Client: The target is a bacterial limonene-1,2-epoxide hydrolase. What is the site like?

Consultant: It spans helices, strands and loops, mixing hydrophobic side chains and accessible backbone with charged residues. Every structure and binding effect here is computed by a prediction model, not measured.

Client: The target sequence is: MENHSVYSVGTAKEVVLALINAINHEDFQGARAYASTDMQFQGVLGAHYGAEAYFLDMEKMKLKYDIKRIFADGNDVCLLYNLDISGVTIFSCGWYHVEDGRVKSLKVVFDPRPILEKKK

The starting binder is a nanobody: EVQLVESGGGLVQAGGSLRLFCAASGFTVSTYTMAWLRQAPGKRREWVAMIFQGGITAYADSVKDRFTISRDNAKNTVSLQMNSLKPEDTAIYFCAAASYLWPPKDSLYDHWGQGTQVTVSS

In silico complex, binder last:
């Protein structure tokens, strides 16, 4: 039986899934536990330095991730998912890097054109 | 304290050009999404042009290829070059800033200027 002196940290995949689950349930305080304080976010439209800036954005958007696939290679995780943004479904890919049981960096790619164009 | 101050509005003949400026204080424009919006009499405010933190730009269809948004980090300003102006471009033009990134459709802008009038005569 595992003893008190050994703390089991989940795989990188498990860390990312826990983060996404917390965000999907709008548990943003709990979500912070899965990110390093100096987490770096790089998106298509801009970037955040620090987990607090990232989570303030997430608290405003209240995104609901519809996960399609998740892949992991060591401490790197690729999450493929859909989001509904302003009535438009956006397919996205996130590259999470995990260190010490916390997301250290996240880079997101998606086609921003559907959310940048003014509808007629 | 955050402030956005627009300038450069005025009266211009159709087909003419005008350049608007937005001076920002209390924050650095390169760390925000900056936008120009406009409101014509009796109409809802609509976004016109955006420049995102990373430098990607977006334009409403009605102004595409006529208007250009630019950012000058040294002066902490954003500008809107408006060419080939039409009477339909007559409106109050507002500068706005968002600390967060998602789309211009909703009121996600954290800061607004007071607006500057642009009038295009036929």
């Amino acid at each position: 039986m595992e003893n008190h002196s050994v703390y089991s940290v989940g795989t990188a995949k498990e860390v990312v899934l826990a983060l996404i689950n917390a965000i999907n349930h709008e548990d943003f305080q709990g979500a912070r536990a899965y990110a390093s304080t100096d987490m770096q976010f790089q998106g298509v439209l801009g970037a955040h330095y620090g987990a607090e800036a990232y989570f303030l954005d997430m608290e405003k958007m209240k995104l609901k991730y519809d996960i399609k696939r998740i892949f992991a290679d060591g401490n790197d995780v690729c999450l493929l998912y859909n989001l509904d943004i302003s009535g438009v479904t956006i397919f996205s890919c996130g590259w999470y890097h995990v260190e010490d049981g916390r997301v250290k960096s996240l880079k997101v790619v998606f086609d921003p054109r559907p959310i940048l164009e003014k509808k007629k | 304290e955050v402030q956005l101050v627009e300038s450069g509005g005025g009266l211009v003949q159709a087909g003419g050009s005008l350049r608007l400026f937005c001076a920002a204080s209390g924050f650095t424009v390169s760390t925000y999404t900056m936008a120009w919006l406009r409101q014509a009499p009796g109409k809802r405010r609509e976004w016109v042009a955006m420049i995102f933190q990373g430098g990607i730009t977006a334009y409403a269809d009605s102004v595409k290829d006529r208007f250009t948004i630019s950012r000058d980090n040294a002066k902490n300003t954003v500008s809107l070059q408006m060419n080939s102006l039409k009477p339909e471009d007559t409106a109050i033009y507002f500068c706005a800033a968002a600390s967060y990134l998602w789309p211009p459709k909703d009121s996600l802008y954290d800061h607004w200027g007071q607006g500057t009038q642009v009038t295009v005569s036929s």

How do they meet?

Consultant: Mostly through two binder loops. CDR2 lies along target Val44 to Ala47, while CDR3 reaches target Asp57, Lys60, Met61 and nearby hydrophobic residues. Numbering is sequential along each chain, and residues are the binder's unless marked as the target's. Each round is compared with the reference, the best design so far.

Client: Does Leu101 to Ile, in CDR3, reduce the binder's hold on the target?

Consultant: Yes, the predicted hold is reduced, so the start remains the reference. Leucine rests against target Leu45 and Gly46. With isoleucine, the model cannot place the binder reliably. Branching next to the backbone may fit poorly, but no new contacts are available to confirm that.

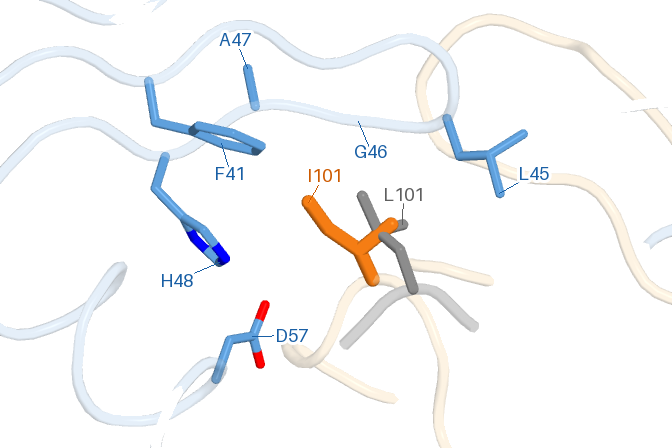
Leu101 to Ile, with the old side chain gray, the new one orange, and target residues including Leu45 and Gly46 blue. In every panel, a dashed line is a polar contact in that particular model; the text counts only contacts that most of the models share.

Client: Could Leu108 to Asp, also in CDR3, give a tighter hold?

Consultant: Yes, a tighter hold is predicted, and this becomes the reference. Leucine has no steady partner, whereas aspartate forms a salt bridge with target Lys60, which probably explains the gain. Framework Trp47 also shifts from target Lys118 to target Lys119, which binder Met50 and the backbone of Pro104 now reach too.

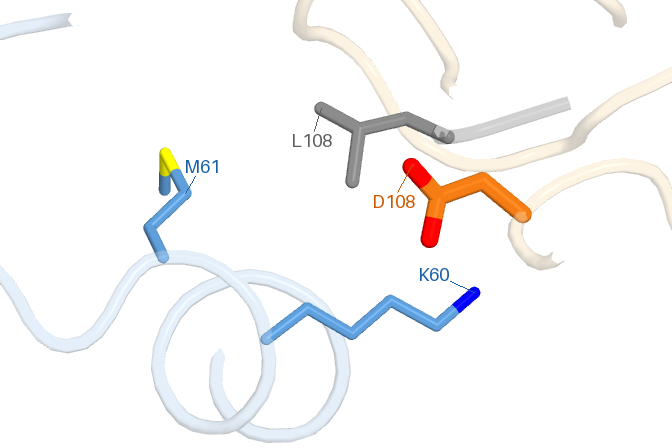
Leu108 to Asp, beside target Lys60 and Met61.

Client: Does Gln53 to Ile, in CDR2, strengthen or weaken the complex?

Consultant: It greatly weakens the predicted complex, so glutamine stays. Gln53 lies against target Gly46 and Ala47, hydrogen bonds to the latter's backbone, and pairs its own backbone with that of target Leu45. Isoleucine leaves no dependable binding arrangement, perhaps because its branched, nonpolar side chain cannot follow this polar edge.

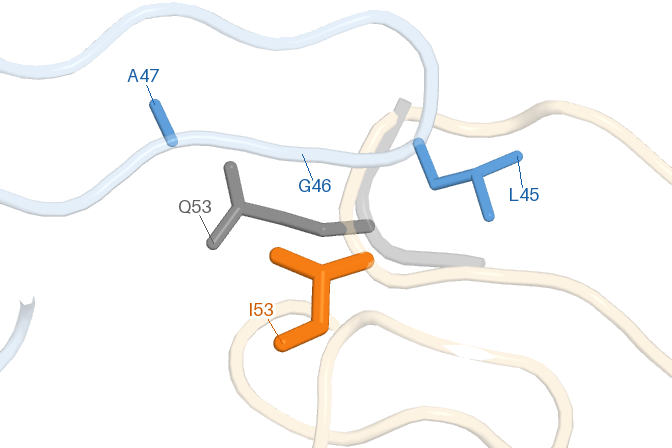
Gln53 to Ile, beside target Leu45, Gly46 and Ala47.

Client: Does Tyr100 to Ser, in CDR3, loosen the hold?

Consultant: No, the predicted hold is about the same, and the reference keeps tyrosine. Its ring lies against target Asp57, Lys60 and Met61. Serine instead hydrogen bonds to that aspartate, while Gln53 loses its packing against target Ala47. The new bond may offset the lost surface.

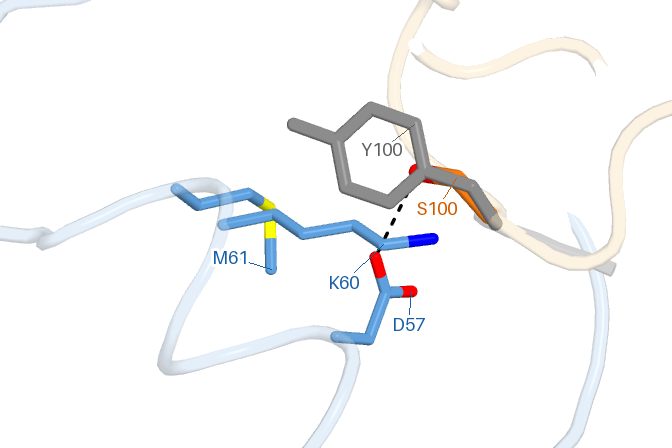
Tyr100 to Ser, beside target Asp57, Lys60 and Met61.

Client: Could Ser99 to Leu, next door, tighten the hold?

Consultant: No, a far looser hold is predicted, so serine stays. It only grazes target His48 and Asp57, yet with leucine the binder's placement becomes uncertain. The contacts do not explain so large a loss, though extra bulk could disturb the shape of CDR3.

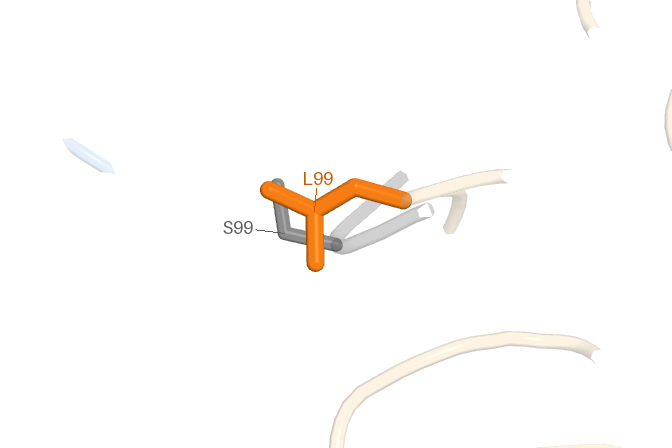
Ser99 to Leu, with no target residue close enough to be drawn.

Client: Does Gly54 to Ala, in CDR2, strengthen or weaken the complex?

Consultant: It strengthens the modelled complex and joins Asp108 in the reference. Alanine keeps glycine's backbone hydrogen bond with target Leu45 and also packs against that residue. The added methyl group seems to gain hydrophobic contact without upsetting the backbone pairing.

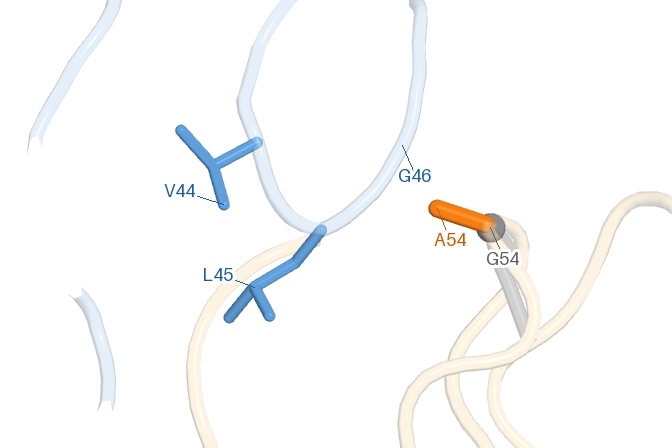
Gly54 to Ala, beside target Val44, Leu45 and Gly46.

Client: Does Gln53 to Arg reduce the hold?

Consultant: Yes, the predicted hold falls sharply, and glutamine is retained. Arginine preserves the backbone pairing with target Leu45, but loses the contact with target Gly46 and the hydrogen bond to target Ala47. Being long and polar is apparently not enough here.

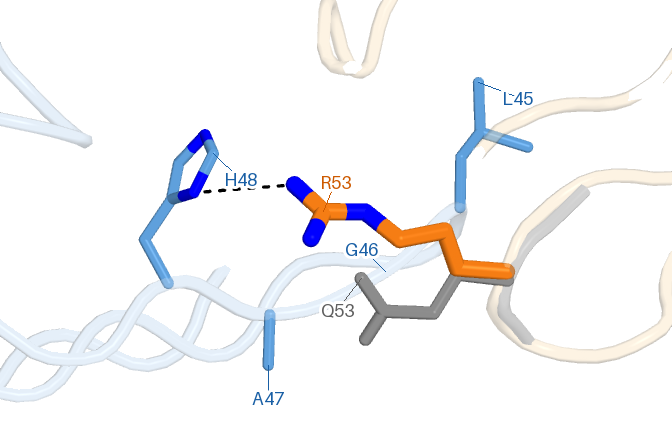
Gln53 to Arg, beside target Leu45, Gly46, Ala47 and His48.

Client: Could Tyr100 to Arg give a tighter hold?

Consultant: No, the computed hold is looser, so tyrosine stays. Arginine forms a salt bridge with target Asp57 and still touches target Lys60, but gives up target Met61. Leu101 loses target Ala47, and Trp102 trades target Met61 and Phe110 for target Leu45 and Ser86. This rearrangement may cost more than the charge pair returns.

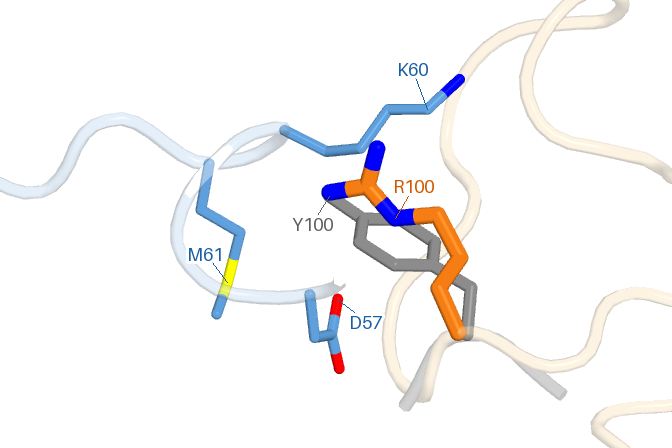
Tyr100 to Arg, beside target Asp57, Lys60 and Met61.

Client: Does Tyr100 to Val strengthen or weaken the complex?

Consultant: It weakens the predicted complex and is set aside. Valine touches target Asp57, Lys60 and Met61, as tyrosine does. Trp102 even gains target Leu63 and Leu83, and Asp110 makes a salt bridge with target Lys60. These contacts do not account for the decline.

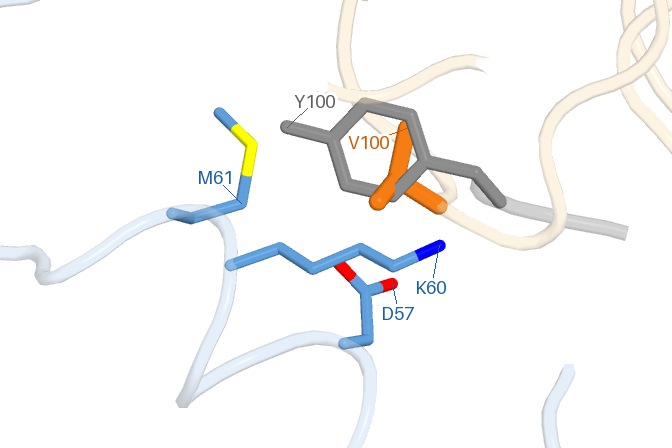
Tyr100 to Val, beside target Asp57, Lys60 and Met61.

Client: Does Trp102 to Tyr, in CDR3, reduce the hold?

Consultant: Yes, the modelled hold is reduced, so tryptophan remains. It sits among target Met61, Ile85, Phe110 and Ile115, and tyrosine keeps all of these except the phenylalanine. A smaller, more polar ring probably fills this hydrophobic patch less well.

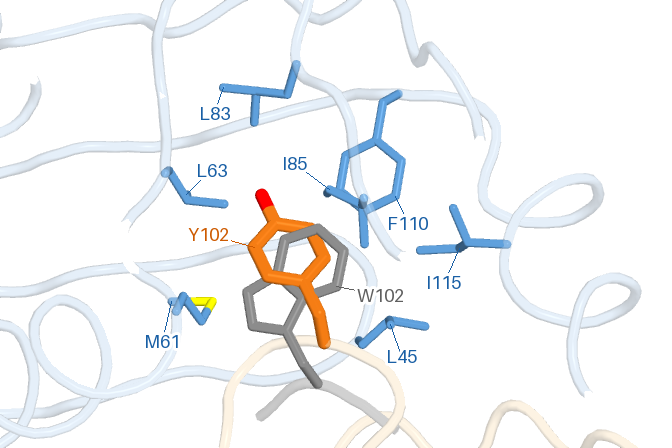
Trp102 to Tyr, with target residues including Met61, Ile85, Phe110 and Ile115.

Client: Could Trp102 to Lys tighten the hold?

Consultant: No, a much looser hold is expected, and the reference is unchanged. Of tryptophan's partners, lysine keeps only target Met61. A thin, flexible chain cannot cover what a broad ring does, and its charge is likely unwelcome among hydrophobic residues.

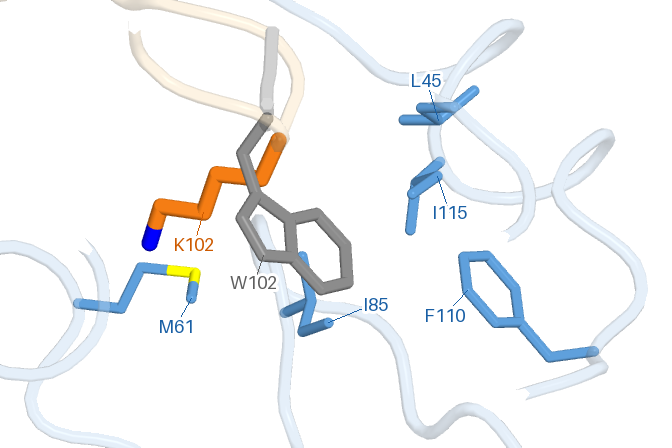
Trp102 to Lys, with target residues including Met61, Ile85, Phe110 and Ile115.

Client: Does Leu101 to Asp strengthen or weaken the complex?

Consultant: It weakens the predicted complex severely, so leucine stays. In this reference, leucine fits against target Phe41, Gly46, Ala47 and His48, and its backbone hydrogen bonds to target Asp57. Aspartate keeps only that bond and the glycine contact, while bringing a negative charge close to target Asp57. Lost packing and repulsion probably both contribute.

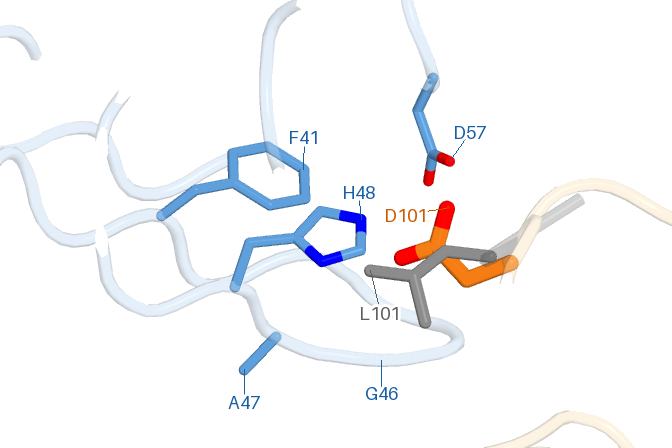
Leu101 to Asp, beside target Phe41, Gly46, Ala47, His48 and Asp57.

Client: Does Gln53 to Thr loosen the hold?

Consultant: Yes, the predicted hold is far looser, and glutamine stays. Threonine keeps the backbone pairing with target Leu45 and adds a hydrogen bond to that same backbone, but loses target Gly46 and Ala47. Taken with isoleucine and arginine, this suggests that glutamine's reach and neutral amide both matter.

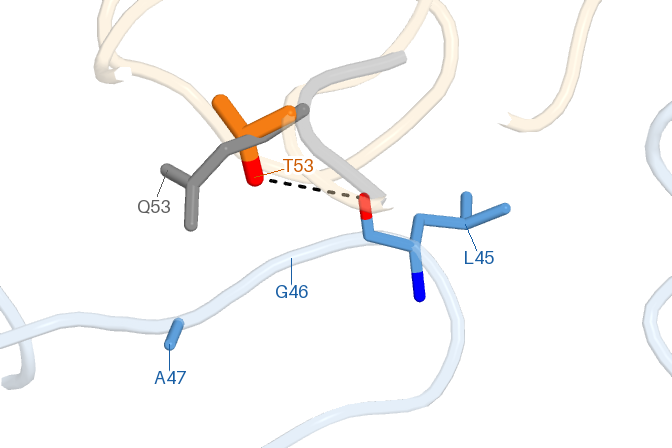
Gln53 to Thr, beside target Leu45, Gly46 and Ala47.

Client: Could Pro104 to Asp, in CDR3, give a tighter hold?

Consultant: Yes, the computed hold is tighter, and the substitution enters the reference. Proline's backbone hydrogen bonds to target Lys119, whereas aspartate only brushes that lysine. Meanwhile, Trp102 leaves target Met61 and gains target Leu45, Leu116 and Lys119. Ala58 loses target Leu116, and Leu101 loses target Ala47. The benefit may be indirect, with the loop resettling once the rigid proline is gone.

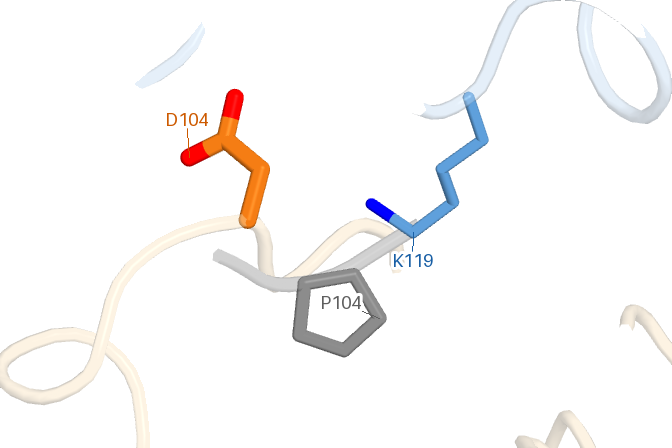
Pro104 to Asp, beside target Lys119.

Client: Does Trp102 to Val strengthen or weaken this complex?

Consultant: It weakens it in the prediction, so tryptophan is kept. The ring now lies against target Leu45, Ile115, Leu116 and Lys119, while valine offers just a backbone hydrogen bond to target Lys60. Asp104 gains a salt bridge with that same lysine, and Tyr100 trades target Met61 for target Leu56. These changes apparently cannot replace the ring's broad packing.

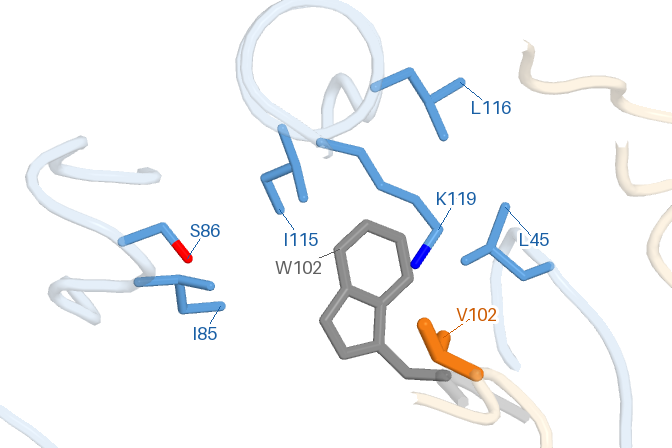
Trp102 to Val, with target residues including Leu45, Ile115, Leu116 and Lys119.

Client: Does Tyr100 to Ser reduce the hold of the current reference?

Consultant: No, the predicted hold is again about the same, and tyrosine stays. Serine exchanges packing against target Asp57, Lys60 and Met61 for a hydrogen bond to the aspartate. Trp102 gains target Ile85, while Asp108 loses its salt bridge with target Lys60. The gains and losses seem to balance.

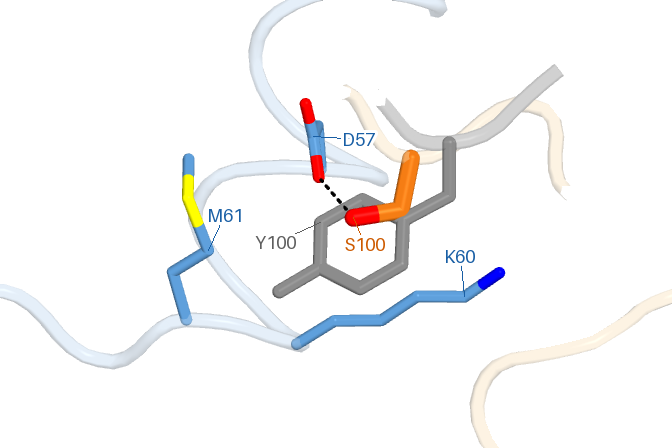
Tyr100 to Ser, beside target Asp57, Lys60 and Met61.

Client: Could Ser107 to Thr, in CDR3, tighten the hold?

Consultant: No, the modelled hold stays similar, so the reference keeps serine. Serine hardly reaches target Lys60, and threonine has no lasting target contact, although Ile56 picks up target Leu116. This position probably lies too far toward the edge for so modest a change to matter.

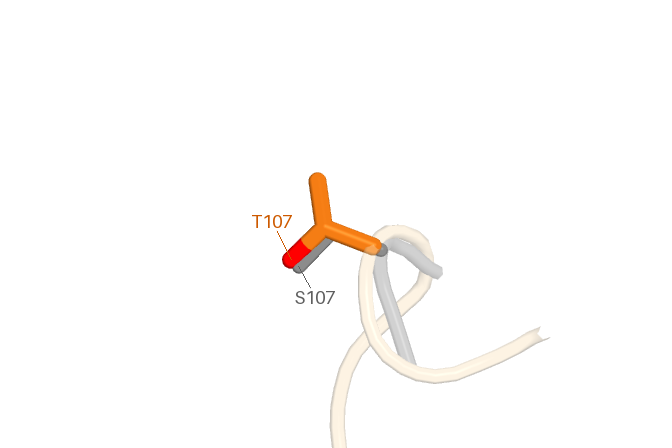
Ser107 to Thr, with no target residue close enough to be drawn.

Client: Does Leu101 to Tyr strengthen or weaken the complex?

Consultant: It greatly weakens the predicted complex, so leucine remains. Tyrosine keeps target Phe41 and leans on target Leu45, Asp57 and Met61, but loses target Gly46 and His48 and the backbone hydrogen bond to the aspartate. The ring seems too large to sit where leucine does.

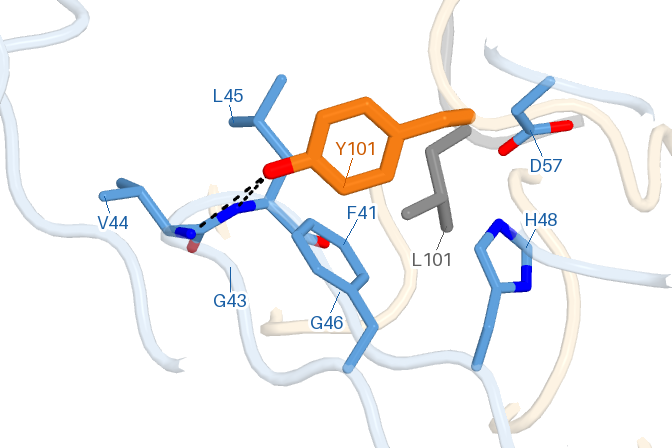
Leu101 to Tyr, with target residues including Phe41, Leu45, Gly46, His48 and Asp57.

Client: Which design is best overall?

Consultant: The one combining Leu108 to Asp, Gly54 to Ala and Pro104 to Asp. Its predicted binding is far better than the start's, and its interface is modelled with confidence. Its sequence is: EVQLVESGGGLVQAGGSLRLFCAASGFTVSTYTMAWLRQAPGKRREWVAMIFQAGITAYADSVKDRFTISRDNAKNTVSLQMNSLKPEDTAIYFCAAASYLWPDKDSDYDHWGQGTQVTVSS

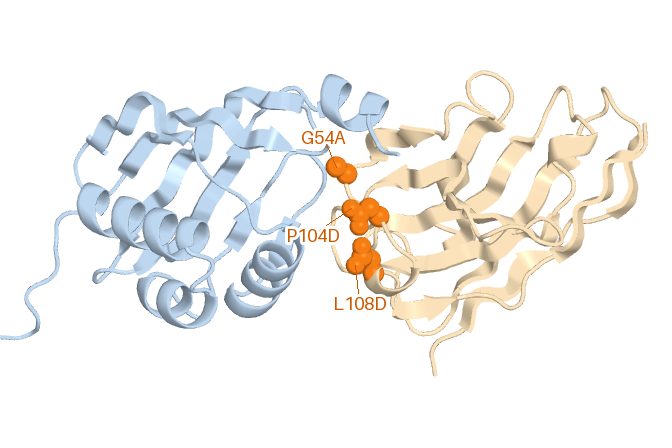
The whole final complex, with the target pale blue, the binder pale orange, and side chains that differ from the start as orange spheres.

Client: What does this target want from a binder?

Consultant: In CDR2, the predictions favor backbone pairing with target Leu45, a glutamine at position 53 to reach the backbone of target Ala47, and alanine over glycine at 54. Phe52 and Ile56 add hydrophobic contact, and Trp47 and Met50 meet target Lys119, though no round tests those positions.

In CDR3, they favor leucine at 101, against target Phe41, Gly46 and His48, and a broad tryptophan ring at 102, against the hydrophobic surface around target Ile115. Aspartate is preferred at 108, where it pairs with target Lys60, and at 104, where it may act through loop shape. Position 100 accepts tyrosine or serine, both neutral with a hydroxyl group, more readily than arginine or valine.

The predictions argue most strongly against replacing Gln53, enlarging Ser99 to leucine, putting aspartate or tyrosine at 101, and putting lysine at 102. They favor an added salt bridge when the hydrophobic packing around it survives.